The target was a DUF1877 family protein from Actinomycetes.

Target sequence: MGIYYDYFSAPDDQAAASAFAEGPDDAGFDTVCVKTIDPAVLLGQAVGLLICEPVSRVTGHPRFVHLVTSSEAESTWIVTLPDEVRDAMADAPCERLAEISIPWSQAEEFYGCADPGDLADFLNELAALARRARSHDHGLYCHMVL

Starting antibody Fv, with heavy and light chains each numbered sequentially: VH: QVQLQESGPGLVKPSETLSLTCTVSGFPVSEDHWHWVRQAPGKGLEWLGVISSNGKTYYNTPFTSRLTISVDTSKNQFSLKLSSVTAADTAVYYCARDDGRVLDHWGQGTLVTVSS VL: EIVLTQSPDFQSVTPKEKVTITCRASQSVWYYLHWYQQKPDQSPKLLIKHARVLESGIPSRFSGSGSGTDFTLTINSLEAEDAATYYCQQSAQALRTFGQGTKLEIK

All structures and binding outcomes here came from computation, not experiment.

Step 1 changed heavy S to Y at position 52 and light Q to Y at position 93. Computed binding went down. The serine had hydrogen-bonded to the backbone of target Y111, whereas the tyrosine only rested against that residue. Light 93 grazed target E109 either way, so the lost bond was the likelier cause, even though heavy R101 gained one to the target E109 backbone. The starting Fv remained the working design.

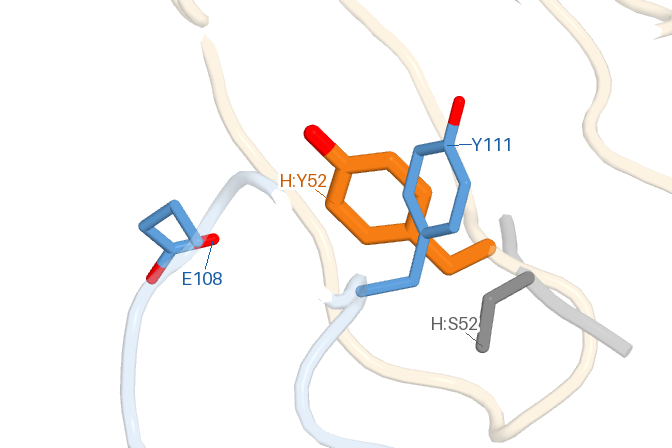
Heavy S to Y at position 52, with the old side chain gray, the new one orange, and target E108 and Y111 blue. Dashes in these pictures mark polar contacts in a single prediction; the text counts only contacts that most of the models share.

Step 2 made two heavy edits, S to Y at position 53 and N to G at position 54. Predicted binding was essentially unchanged, and neither was kept. The tyrosine settled against target C113, while the glycine gave up close contact with that cysteine and a hydrogen bond to the target G112 backbone. Gain and loss may have cancelled.

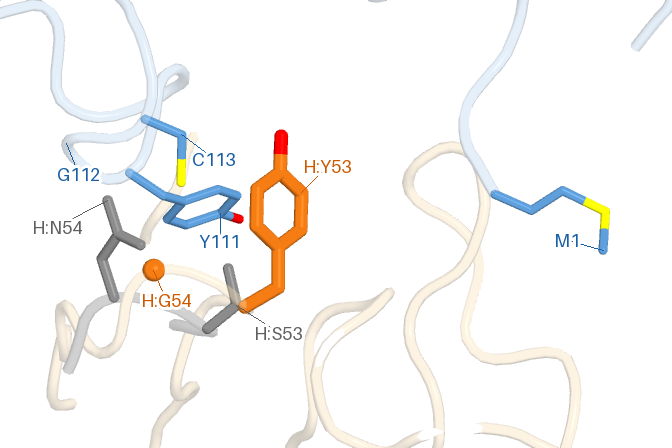
Heavy S to Y at position 53 and N to G at position 54, with target Y111, G112 and C113.

Step 3 paired heavy K to V at position 56 with light Y to R at position 32, which was predicted to impair binding. The valine still touched target Y111. Light Y32, however, had hydrogen-bonded to target D38 and lain against D38 and V41, and arginine traded all this for a hydrogen bond to target Y5. A ring with a hydroxyl probably suited this partly acidic, partly greasy spot better. Both edits were dropped.

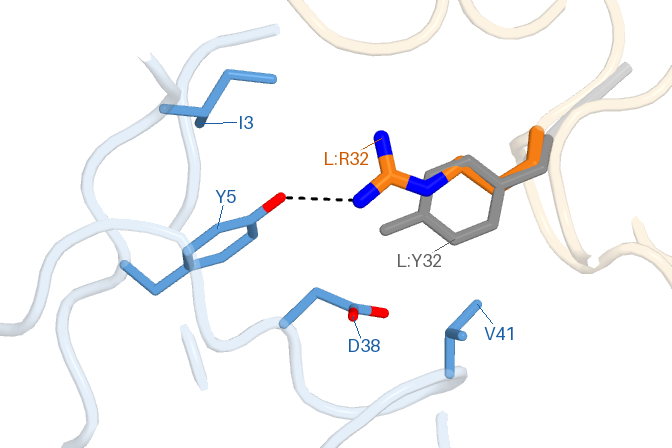
Light Y to R at position 32, with target Y5, D38 and V41.

Step 4 changed heavy E to D at position 31 and heavy S to L at position 52. Computed binding went down sharply, and the pair was discarded. The complex could not be modelled reliably, leaving no new contacts to interpret. Leucine lacks the serine's hydroxyl, so, as in step 1, losing the bond to target Y111 may have mattered.

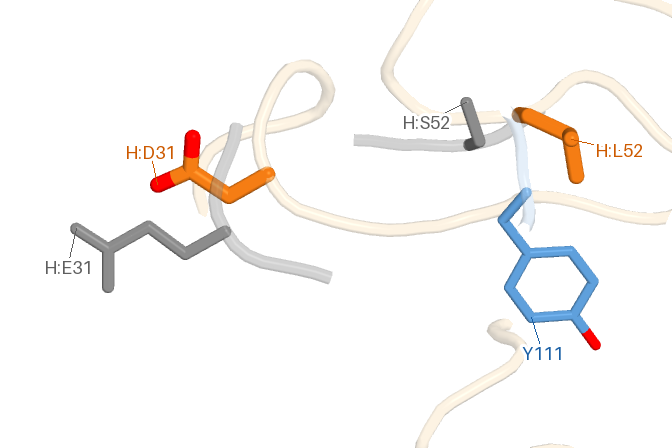
Heavy E to D at position 31 and S to L at position 52, with target Y111.

Step 5 tried light Y to F at position 31 and light A to K at position 94. This variant was expected to be a weaker binder and was set aside. Phenylalanine stayed on the hydrophobic patch around target V65 and W77. Lysine formed a salt bridge with target E108, but the backbone hydrogen bond from light 94 to target E109 disappeared, perhaps costing more than the charge pair returned.

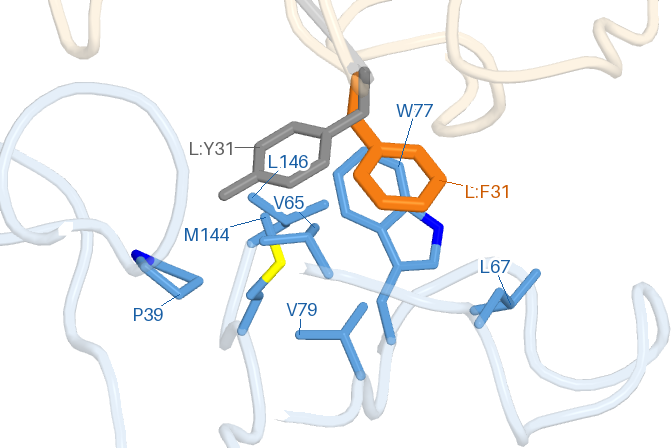
Light Y to F at position 31, with target V65, L67, W77 and M144.

Step 6 combined light Y to S at position 31 with light A to W at position 92. The pair was predicted to impair binding and was not retained. Of the tyrosine's target partners, V65, W77, M144 and L146, serine kept only W77. The new tryptophan reached target A40, V41 and T59, but light W30 lost target V41, T59 and F64, suggesting that the two rings competed for one surface.

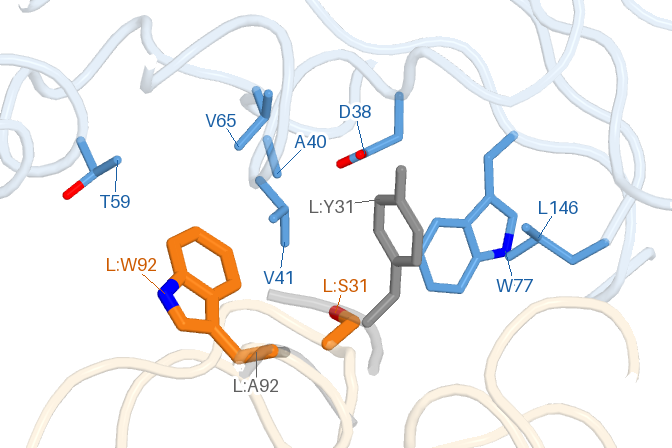
Light Y to S at position 31 and A to W at position 92, with target A40, V41, T59 and W77.

Step 7 changed light Y to R at position 31 and light H to M at position 50. Computed binding went down, so the working design stood. Methionine preserved the contact with target L146, but arginine, like serine before it, touched only target W77. Poorer coverage of the hydrophobic patch was a plausible cause.

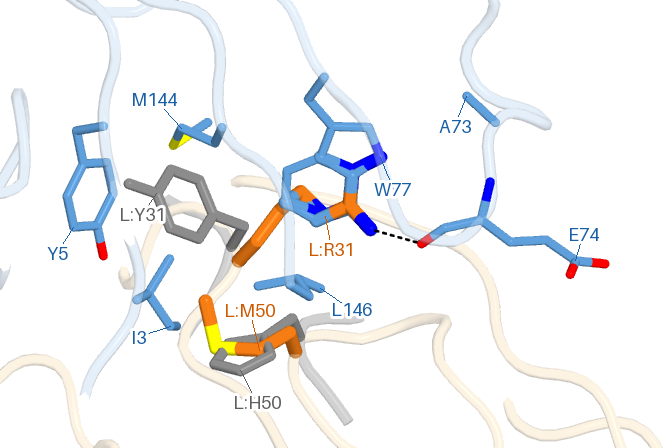
Light Y to R at position 31 and H to M at position 50, with target W77, M144 and L146.

Step 8 introduced heavy N to L at position 54 and light Q to H at position 93. Together they were predicted to improve binding, and both entered the working design. Leucine gave up the hydrogen bond to target G112 but stayed against target C113, a reasonable partner for a nonpolar side chain. Histidine only brushed target E108 and E109, yet neighbouring light A94 gained contact with target E109 and a backbone hydrogen bond to target Y111. Some of the benefit may therefore have come from a better-seated loop.

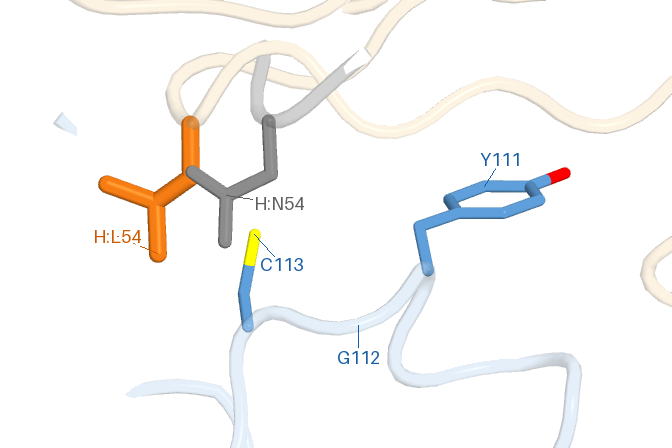
Heavy N to L at position 54, with target Y111, G112 and C113.

Step 9 made the light edits R to Q at position 52 and V to K at position 53. The result was expected to be a weaker binder and went no further. Glutamine still met target W77, while lysine kept target S75 but lost the valine's contact with W77. A compact hydrophobic group may have fitted better beside that ring.

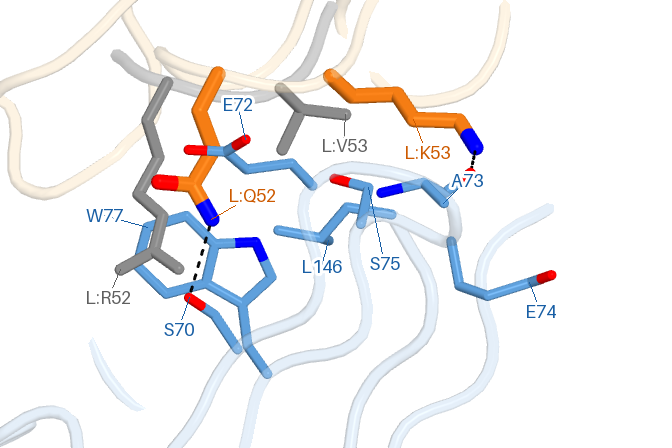
Light R to Q at position 52 and V to K at position 53, with target S75 and W77.

Step 10 changed heavy R to T at position 101 and light R to N at position 96. Computed binding went down steeply, and both arginines stayed. Threonine touched target I3 instead of forming a salt bridge with target D38, and asparagine lost the hydrogen bond to target Y111. Heavy Y58 also lost its bond to target E108. The shorter side chains apparently could not reach the arginines' partners.

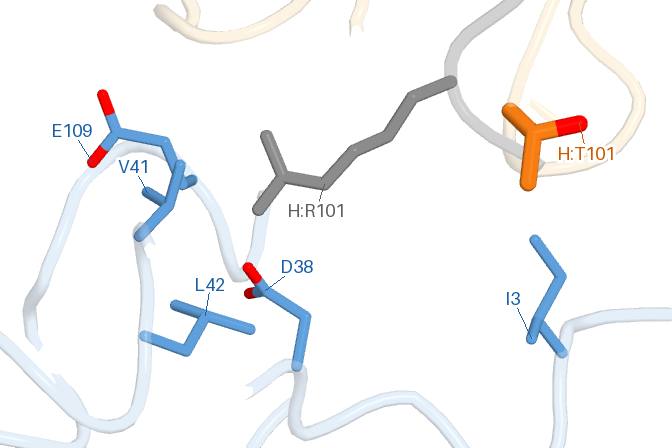
Heavy R to T at position 101, with target I3, D38 and V41.

Step 11 tested heavy R to K at position 101 with light A to S at position 94. This was predicted to impair binding severely and was rejected. Despite its positive charge, lysine made no salt bridge with target D38, suggesting that arginine's reach and flat guanidinium group mattered. Serine added a hydrogen bond to target E108 but lost the alanine's contacts with target Y111, so either edit could have contributed.

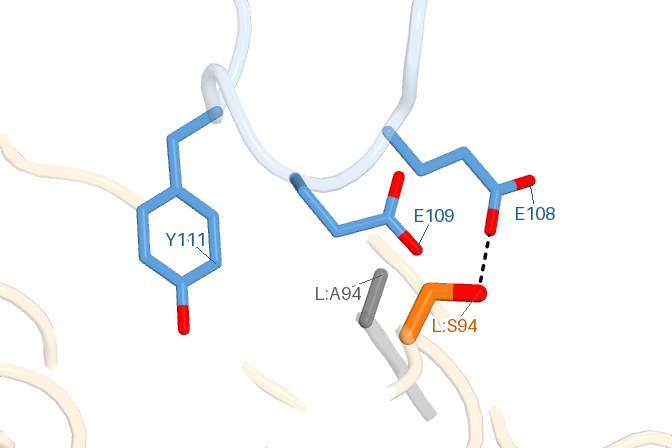
Light A to S at position 94, with target E108, E109 and Y111.

Step 12 changed heavy G to F at position 100 and light H to R at position 93. The variant was expected to be a much weaker binder and was abandoned. Phenylalanine spread over target M1, G2 and I3, while arginine hardly reached target E109. Elsewhere, heavy K56 left target G112, heavy Y58 lost its bond to target E108, and light A94 sat less closely against target E109. The added bulk may have shifted the fit.

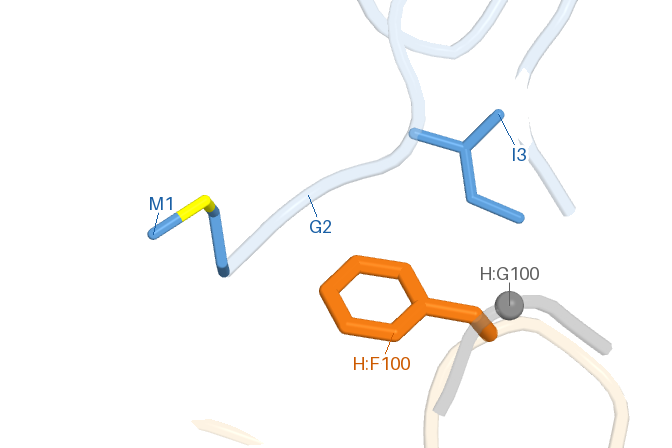
Heavy G to F at position 100, with target M1, G2 and I3.

Step 13 paired heavy V to I at position 50 with light W to F at position 30. Computed binding went up, and the working design took both edits. Isoleucine still lay against target Y111, and phenylalanine covered target A40, V41, T59 and F64 as tryptophan had. A snugger hydrophobic fit was possible, but the unchanged contacts did not explain the gain.

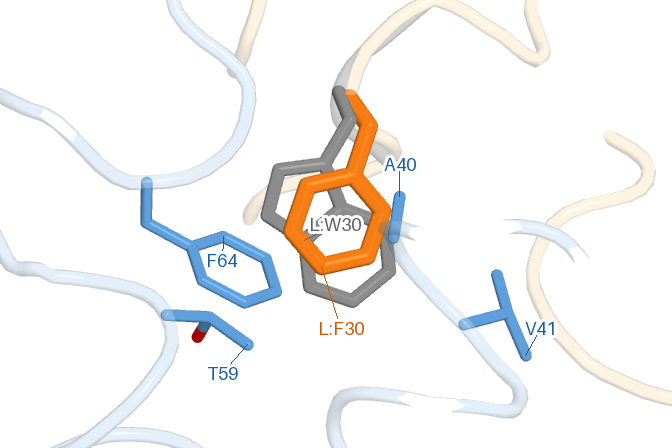
Light W to F at position 30, with target A40, V41, T59 and F64.

Step 14 changed heavy S to Y at position 53 and heavy G to A at position 55. These were predicted to improve binding and were adopted. Tyrosine turned a glancing contact with target C113 into a close one, while alanine had no consistent target partner. Light R96 gained packing against target Y111 as heavy S52 lost it. The same tyrosine had brought no net gain beside glycine in step 2, so its value may have depended on its neighbours.

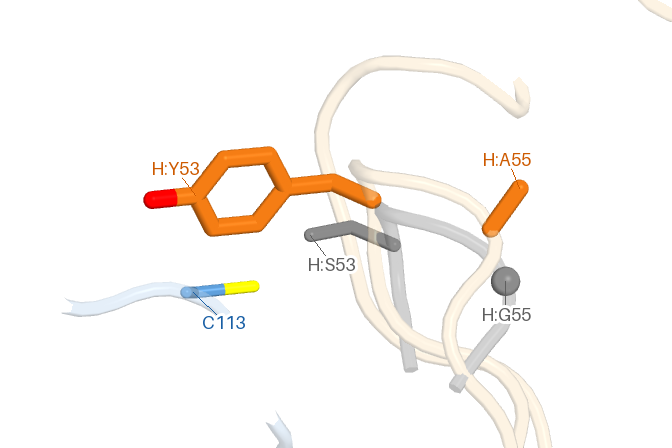
Heavy S to Y at position 53 and G to A at position 55, with target C113.

The best design combined steps 8, 13 and 14, carrying heavy I50, Y53, L54 and A55 with light F30 and H93. It was expected to be a much stronger binder than the starting Fv, and its interface was modelled with confidence.

Final sequence: VH: QVQLQESGPGLVKPSETLSLTCTVSGFPVSEDHWHWVRQAPGKGLEWLGIISYLAKTYYNTPFTSRLTISVDTSKNQFSLKLSSVTAADTAVYYCARDDGRVLDHWGQGTLVTVSS VL: EIVLTQSPDFQSVTPKEKVTITCRASQSVFYYLHWYQQKPDQSPKLLIKHARVLESGIPSRFSGSGSGTDFTLTINSLEAEDAATYYCQQSAHALRTFGQGTKLEIK

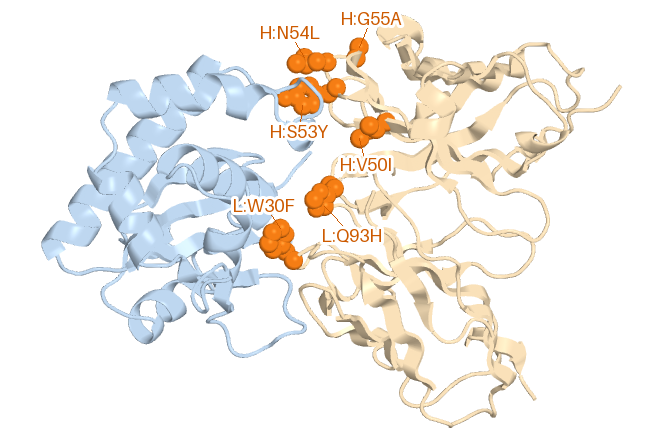
The whole final complex, with the target pale blue, the binder pale orange and side chains that differ from the start as orange spheres.

Because edits came in pairs, single-position preferences remained inferences. The predictions favored heavy R101 and light Y32 as polar partners for target D38. Along target E108 to C113, they favored hydrogen bonds from heavy S52, heavy Y58, light R96 and the backbone of a small light A94, supported by nonpolar or aromatic side chains at heavy 50, 53 and 54. The target's hydrophobic patches around V41 and W77 were best served by phenylalanine at light 30, tyrosine at light 31 and valine at light 53.

The predictions argued against bulk at heavy 52, heavy 100 or light 92, and against replacing heavy R101, even with lysine. New contacts tended not to pay when established ones were lost in exchange.